# A minibinder against a Bartonella ABC-type ATPase

Target, an ABC-type ATPase from Bartonella (possibly a single domain): MQPELWIIAGVNGAGKTTFTTCRKFKMPIVNPDVLPGAPVEQGIAAVKQREALVKAQQSFAVETTATGNVFLKKVQDIKNQGFRINLVYIGLDSAKTSGLRVRSRVKSGGHNIVKEDIERRYPRSMANLPKLMEIADLSLVFDNSTSRAYSLVLHRDKGHVQFIRKDLPQWAVKAIPEKILFLNSEDKSG

Starting minibinder, 83 residues: MRLEVSSYLDRKKGVSYALSFDTDKKIVEVDVEKNGKPKTYRSYDYTAAGLKKLAEKAVEVLGVNRNLKKIFKTIDLIFDMAN

Predicted starting complex, target first:
């Protein structure tokens, strides 16, 4: 049975943990934010946890902002070790929405992230979305700007677009290259 | 949680249709609005019988002919992921 990596990606406050909880993932979930210690120790522990799961060839999920180029290289390495790569990306309409969601989370006892980091991470996360889609075998892209529903934006499987929303959110238009958006027959038919 | 998986806006009539899946209740919901106000609500069990009922009246219910088989395959993937 082929091991799977589920990458649950999105900016801070996008709803990654809610998604994994509601979908009841039956595999280890690597999430630095829930590990003990200061942020540096959390990050080190998360890397160790992930490396052990890859070595064991055991399916797992990661929750990540997907802002680092080192992460992209690591995902490619995991794929080369026989893992199927599944991407779930959850987007927000702006860095401001991300910041508001983080501040609300802090008032409820959650982890705080300074405004400058939120503003820096937001564009990096979006810039990495198409790079992750290039590596992934499965990509599911959602918009969670309203909190009432996760709105499906794109379903892509091994380079084939199975679903694309006609009324695309502007962040998705900016983040996803036109060649990915227009490879389906809908453009020719409509 | 609730997943919106399709929508259609008839601009001339001012009518919008939203197709959503509720993973907790295991139902498909169709919300129709006219000029921004709720008009109708329908729900179907996410079973072979419920989805057949929706498919038989898809144009009436959704306002447009949709490839429901592809939409349901995507819902199945999202519902069954990581199980």
């Amino acid at each position: 049975m082929q091991p799977e990596l589920w990458i649950i990606a999105g900016v801070n406050g996008a709803g990654k943990t809610t998604f994994t909880t509601c979908r009841k993932f039956k595999m280890p979930i690597v999430n630095p934010d829930v590990l003990p210690g200061a942020p540096v120790e959390q990050g080190i522990a998360a890397v160790k946890q992930r490396e052990a799961l890859v070595k064991a060839q055991q399916s797992f999920a990661v929750e990540t902002t997907a802002t680092g180029n080192v992460f992209l290289k690591k995902v490619q390495d995991i794929k080369n070790q026989g893992f199927r790569i599944n991407l779930v990306y959850i987007g927000l309409d702006s860095a401001k929405t991300s910041g508001l969601r983080v501040r609300s989370r802090v008032k409820s006892g959650g982890h705080n992230i300074v405004k400058e980091d939120i503003e820096r991470r937001y564009p990096r996360s979006m810039a990495n979305l198409p790079k992750l889609m290039e590596i992934a075998d499965l990509s599911l892209v959602f918009d969670n700007s309203t909190s009432r529903a996760y709105s499906l934006v794109l379903h892509r499987d091994k380079g084939h677009v199975q679903f694309i929303r006609k009324d695309l959110p502007q962040w998705a238009v900016k983040a996803i290259p036109e060649k990915i958006l227009f490879l389906n027959s809908e453009d020719k038919s409509g | 949680m609730r997943l919106e998986v399709s929508s259609y806006l008839d601009r001339k009539k001012g009518v919008s249709y939203a197709l959503s899946f509720d993973t907790d209740k295991k139902i498909v919901e169709v919300d129709v609005e006219k000029n921004g106000k709720p008009k109708t609500y329908r729900s179907y069990d996410y079973t072979a019988a419920g989805l057949k009922k929706l498919a038989e009246k898809a144009v009436e219910v959704l306002g447009v002919n949709r490839n429901l088989k592809k939409i349901f395959k995507t819902i199945d993937l999202i519902f069954d992921m990581a199980n």

The site combined a strand edge with a largely hydrophobic patch. Binder strand 1 formed backbone hydrogen bonds with target Y150 and L152, while binder helix 2 lay across target L138, L140, F142 and H155. Both ends of the binder reached target F19 and the nearby loop. All structures and outcomes here are computed predictions rather than measurements, and real binding may differ.

## The N terminus, helix 2 and its preceding loop

The first variant carried L3Y in binder strand 1, where leucine grazed target F142 and Y150. The edit was predicted to be affinity-neutral, and the starting design remained the running best. Tyrosine met both rings more fully and reached target F19, but the cost of burying its hydroxyl may have offset the extra contact.

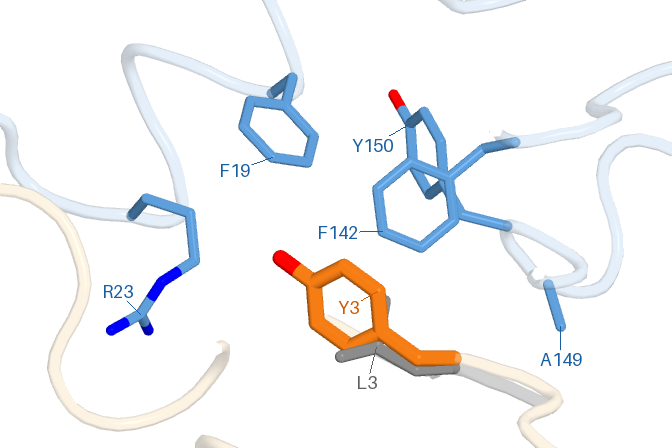
L3Y near target F19, F142 and Y150, with the old side chain gray, the new one orange and target residues blue. Each close-up shows one of several predicted models, with close polar atoms joined by dashes; the text goes by what most predictions agree on, which may be fewer bonds.

The next variant combined M1F, L77Q and F79W. Binder M1 had rested against target F19, C22, R23 and Y150. In helix 2, L77 had touched target L138, L140 and H155, and the F79 backbone had hydrogen-bonded to target R23. With these edits in place, the binder was predicted to outperform the running best, and all three were carried forward. F1 and Q77 kept their predecessors' partners, W79 had no lasting contact, and binder V5 gained target L152 and F163. A ring at position 1 plausibly suited its aromatic neighbours, although this variant isolated no single edit.

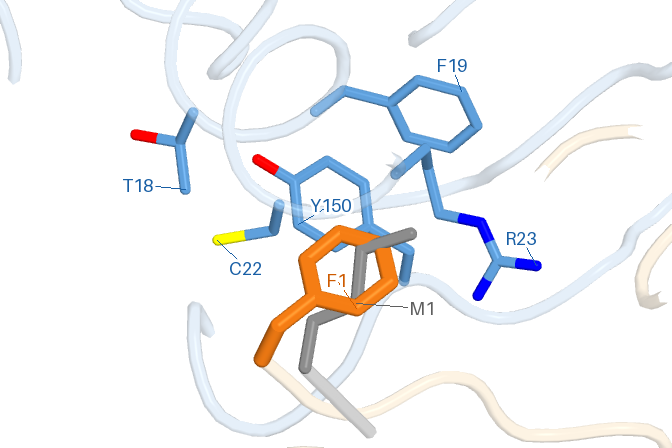
M1F among target T18, F19, C22, R23 and Y150.

S16W, R66Y and K70S followed. S16 in binder strand 2 had hydrogen-bonded to target K166, the binder loop residue R66 to target S189, and K70 in helix 2 had leaned on target Q162. Relative to the running best, the edits made the predicted interaction far weaker. S70 bonded to the backbone of target Q162, but neither new aromatic residue found a steady partner, and the binder shifted. Losing the two polar attachments may have been responsible.

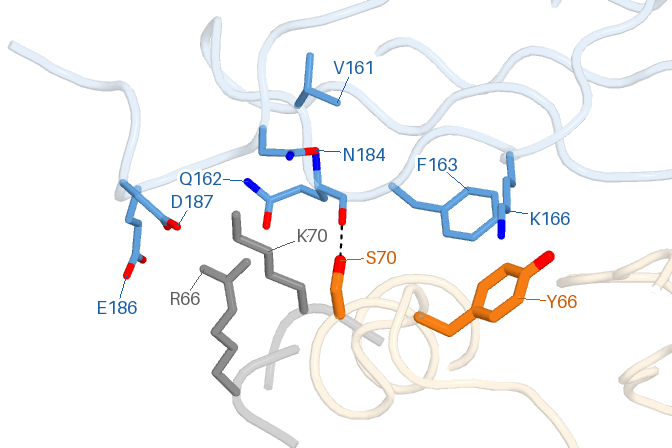
K70S and R66Y with target Q162, F163 and K166.

R66Y was then paired with I78L in helix 2. Binder R66 had bonded to target S189, and the I78 backbone to target R23. The pair was computed to be strongly affinity-reducing. L78 kept the backbone bond and touched target L140 and F142, but Y66 held nothing, and strand 1 lost contacts as the binder moved. Suspicion fell on R66Y, shared with the previous variant, though it was never tried alone.

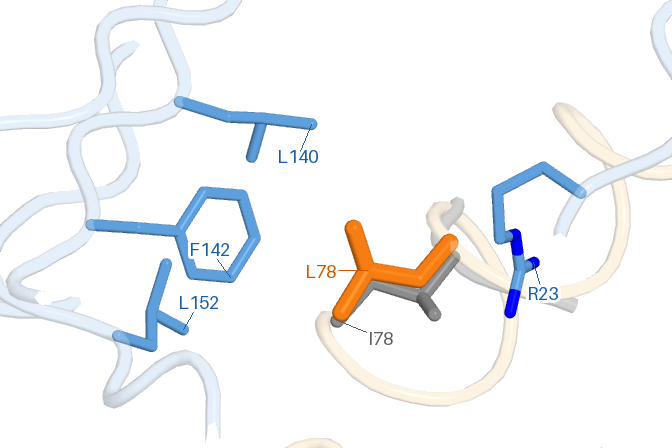
I78L with target R23, L140, F142 and L152.

F1M reverted the binder's first residue, whose ring lay against target F19, C22, R23 and Y150. With methionine restored, the binder was expected to underperform the running best. M1 missed target R23, the pose changed, and binder L3 lost target F142. In this background, the rigid ring apparently helped to seat the start of the strand.

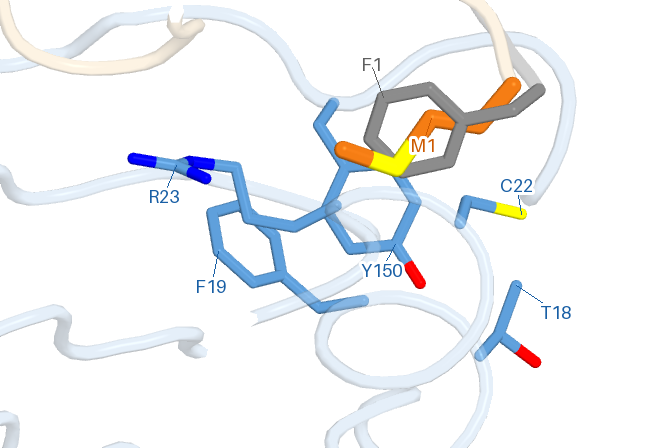
F1M beside target F19, C22, R23 and Y150.

## Around target H155 and F163

E4R and T74R altered strand and helix together. Binder E4 had paired with the backbone of target Y150 and L152 and touched S151. Binder T74 had hydrogen-bonded to target H155 while nestling against it and F163. The edits made the modelled interaction neither stronger nor weaker and were not kept. R4 preserved the pairing, which uses only backbone atoms. R74 lay along target L152, H155 and F163 and bonded to the backbone of target G190, perhaps compensating for strand contacts lost in a shifted pose.

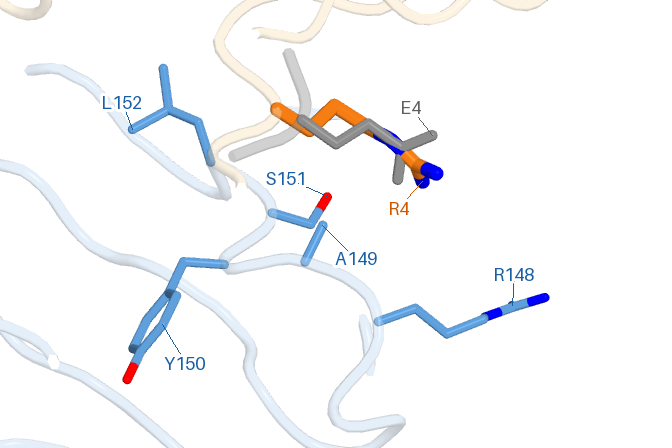
E4R alongside target R148 through L152.

T74L alone replaced the threonine that met target H155 and F163 with a larger, wholly nonpolar residue. This was a sharply affinity-reducing change in the prediction. Leucine touched target L140 and H155 but gave up both the hydrogen bond and target F163, and the binder was displaced. Added hydrophobicity seemed a poor substitute for threonine's particular fit.

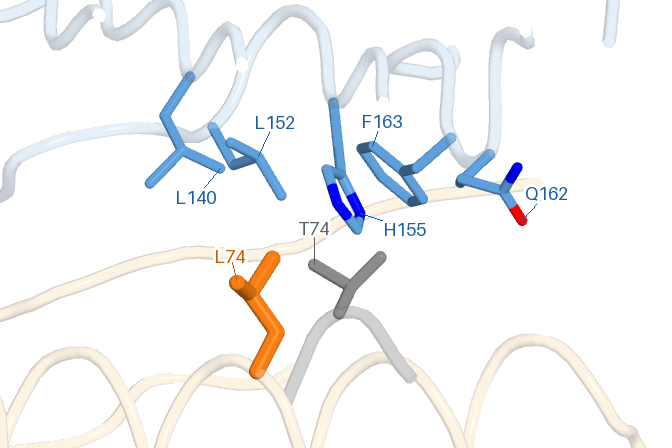
T74L near target L140, H155 and F163.

T74F exchanged the same threonine, with its bond to target H155, for an aromatic ring. With it in place, the binder was predicted to fall far short of the running best. The ring reached target L140, L152 and H155 but missed F163, and again the pose moved. Size alone was an unlikely explanation, since the arginine variant had been tolerated. Unlike leucine and phenylalanine, arginine had retained target F163 and supplied a hydrogen bond.

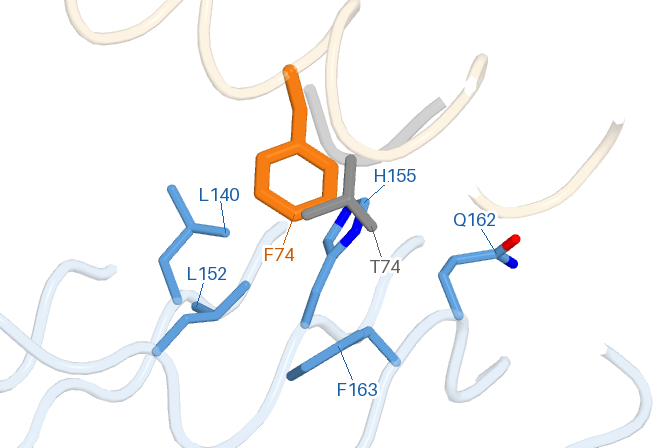
T74F near target L140, L152, H155 and F163.

Y17E put a charge into binder strand 2, where tyrosine only brushed target F163. Relative to the running best, it made the computed interaction much weaker. Glutamate made no stable contact, the binder shifted, and binder S7 lost target F163 and I164. So light an original contact hardly explained the loss; the tyrosine may have supported the binder's own fold.

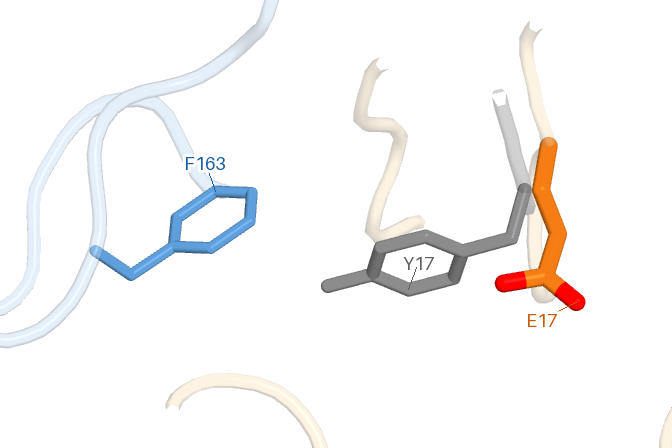
Y17E with target F163.

Q77L restored the original leucine in helix 2, where glutamine had touched target L138, L140 and H155. The edit was predicted to be affinity-enhancing, and this variant became the running best. Leucine met the same residues, presumably suiting the two target leucines better than a polar amide did. Elsewhere, binder R11 gained a salt bridge to target D167, and binder F1 traded target R23 for T18. The earlier triple variant had therefore probably improved despite L77Q.

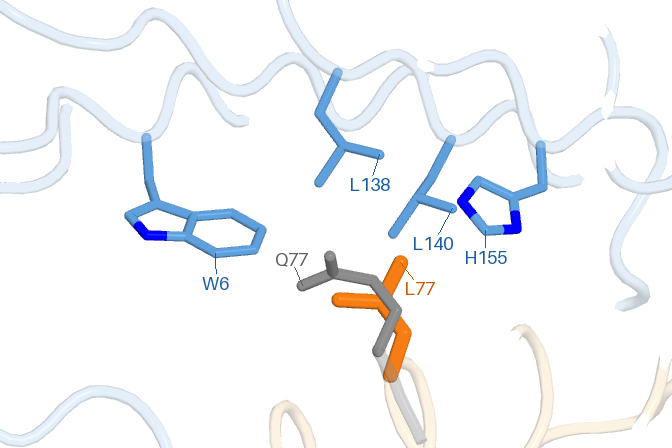
Q77L among target W6, L138, L140 and H155.

## Strand 1 and the neighbouring hydrophobic patch

E4N and V5L came together in strand 1. Besides its backbone pairing, binder E4 had hydrogen-bonded to target S151, while V5 had sat against target L152 and F163. With both edits, the modelled binder underperformed the running best. N4 kept the pairing but lost the bond to target S151, and L5 only skimmed valine's partners. Either loss could have mattered, as could giving up a β-branched residue well suited to a strand.

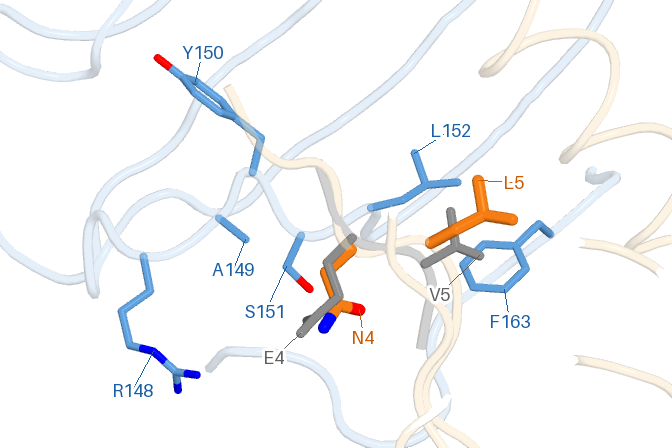
E4N and V5L beside target Y150, S151, L152 and F163.

Y8K, R66K and D80A were tried next. Binder Y8, in strand 1, had lain against target K166 and D167, whereas binder R66 and D80 had no steady partners in this running best. The predicted interaction became far weaker, and the binder could not be placed reliably, so no new contacts could be read. Lysine at position 8 might have been repelled by target K166, but the other edits could also have contributed.

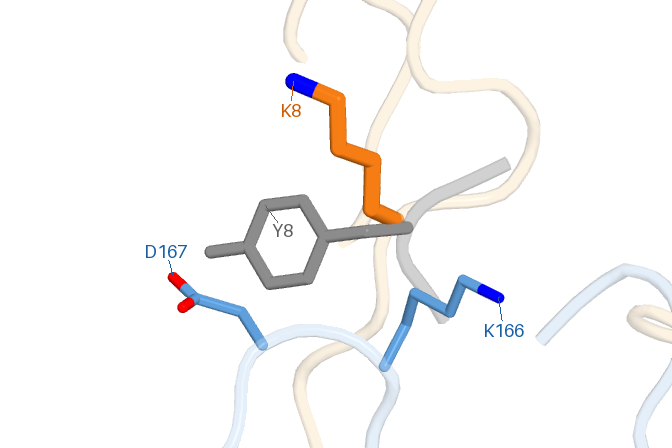
Y8K near target K166 and D167, with the variant laid onto the earlier design's pose.

I78W enlarged a helix 2 residue that had touched target L152. It was modelled as a strongly affinity-reducing change. Tryptophan reached target F19, L140 and F142, but binder T74 lost target F163 and binder M81 lost target F142. The indole probably gained its contacts by crowding out those of its neighbours on the helix.

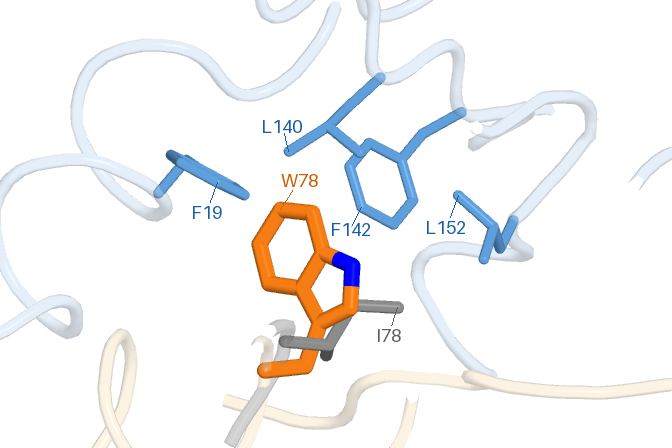
I78W among target F19, L140, F142 and L152.

R2Q, Y8D and L9F all lay in binder strand 1. R2 had touched target A149 and paired with target Y150, Y8 had rested on target K166 and D167, and L9 had no regular partner. With these edits, the binder was expected to underperform the running best by a wide margin. Q2 preserved arginine's contacts and F9 stayed unengaged, while D8 scarcely reached target K166. This second poor result without Y8 suggested that its broad ring mattered, although neither variant isolated it.

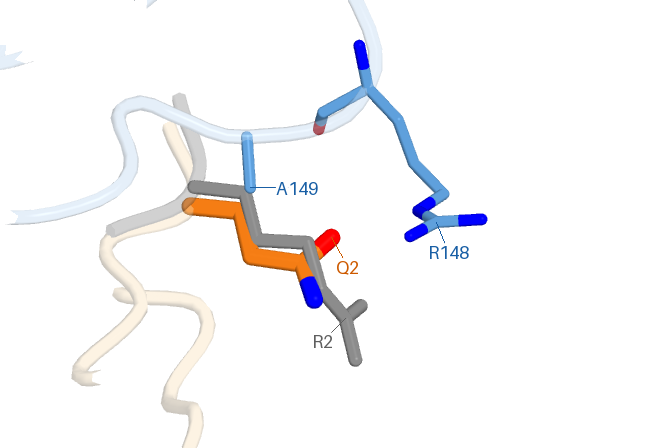
R2Q beside target R148 and A149.

## The chain ends near target F19

S6D was combined with M81I. Binder S6, in strand 1, had touched target R165, and M81, late in helix 2, had spread over target W6, F19, K24, F25, L140 and F142. Relative to the running best, the pair made the predicted interaction stronger, and both edits were carried forward. D6 merely grazed target F163. I81 gave up target L140 and F142 but added C22 and a backbone hydrogen bond with target K24, while binder A82 paired with the backbone of target R23. Closer engagement of this target loop was a plausible cause, though the two edits were not separated.

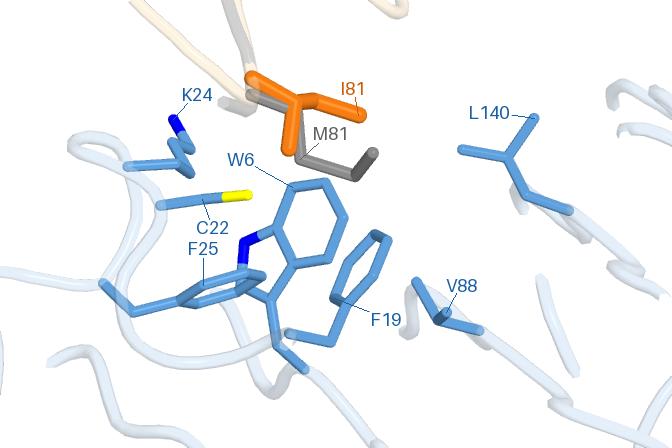
M81I among target W6, F19, C22, K24 and F25.

L3Y returned alongside T74D. Binder L3 had contacted target F142 and Y150, and T74 still held target H155 and F163. The combination was predicted to reduce affinity greatly. Y3 retained only target Y150, and binder F1 lost target F19 and C22. D74 hydrogen-bonded to target H155 but lost threonine's nonpolar contacts. Because L3Y had been neutral in an earlier background, aspartate was the likelier cause, suggesting that a hydrogen bond alone was insufficient here.

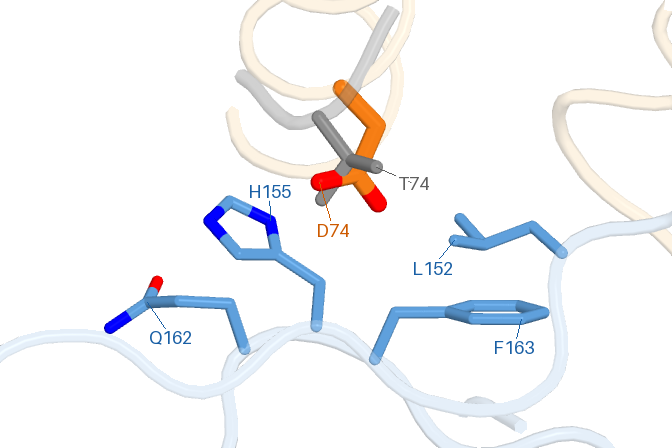
T74D with target L152, H155, Q162 and F163.

A82W enlarged the alanine at the end of helix 2, whose backbone had bonded to target R23. With tryptophan in place, the binder fell far below the running best in the prediction. The indole lay against target F19, R23 and F142, but the backbone bond disappeared, binder I81 lost target F19, and binder L77 lost target L140. As at position 78, bulk seemed to disrupt an established fit.

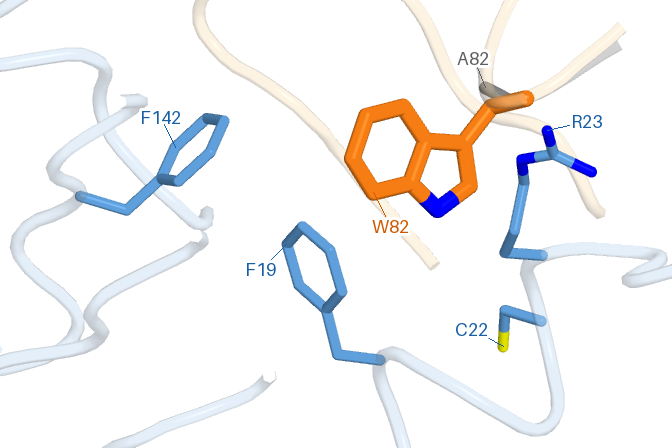
A82W near target F19, C22, R23 and F142.

F1M was paired with A48P. Binder F1 had touched target T18, F19, C22 and Y150, while A48, in helix 1, had no persistent contact. The edits left the predicted interaction about as strong as that of the running best and were not adopted. Methionine kept all of the ring's partners, unlike in the earlier reversion. Phenylalanine's advantage thus appeared to depend on context, although an effect of the proline could not be excluded.

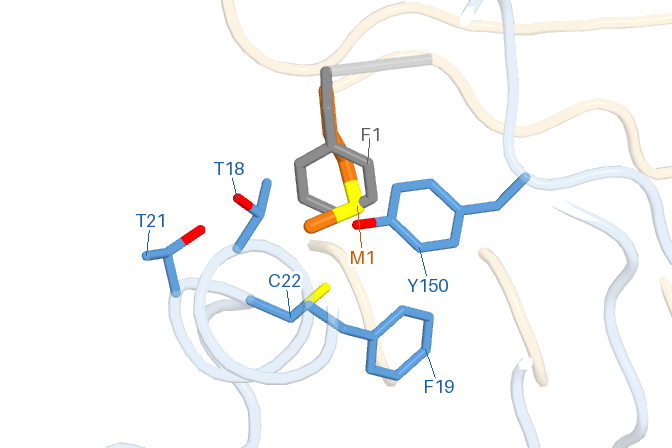
F1M with target T18, F19, T21, C22 and Y150.

## The interface as a whole

The overall best design carried M1F, S6D, F79W and M81I. It was predicted to bind far better than the starting design, with a confidently modelled interface.

Final sequence: FRLEVDSYLDRKKGVSYALSFDTDKKIVEVDVEKNGKPKTYRSYDYTAAGLKKLAEKAVEVLGVNRNLKKIFKTIDLIWDIAN

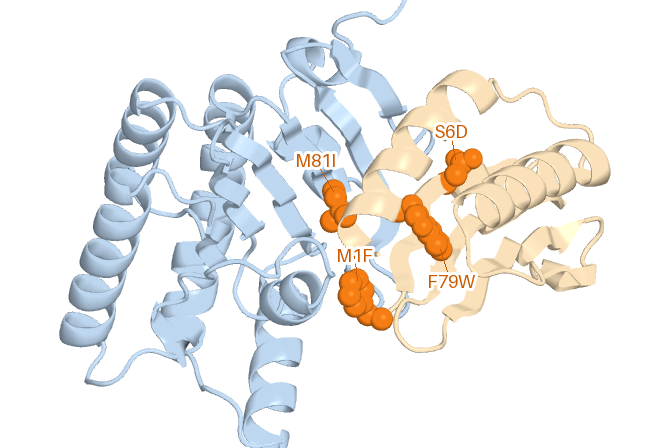
The final complex, with the target pale blue, the binder pale orange and side chains that differ from the start as orange spheres.

The predictions favored a binder that paired its backbone at positions 2 and 4 with target Y150 and L152. That pairing survived several side-chain changes. Around it, the best design used a large hydrophobic residue at position 1, where phenylalanine did at least as well as methionine, with leucine at 3, glutamate at 4 and valine at 5. Tyrosine was preferred to glutamate at 17 and, less certainly, to either charge at 8.

On helix 2, the predictions favored threonine at 74, combining a hydrogen bond to target H155 with contact to target F163. They also favored moderately sized aliphatic residues over the hydrophobic patch: leucine at 77, isoleucine at 78 and, on the evidence of a paired edit, isoleucine at 81. Alanine at 82 allowed the backbone to meet the target loop. The edits to avoid were tryptophan at 78 or 82, larger nonpolar residues at 74 and glutamine at 77, and probably also aspartate at 74 and tyrosine at 66.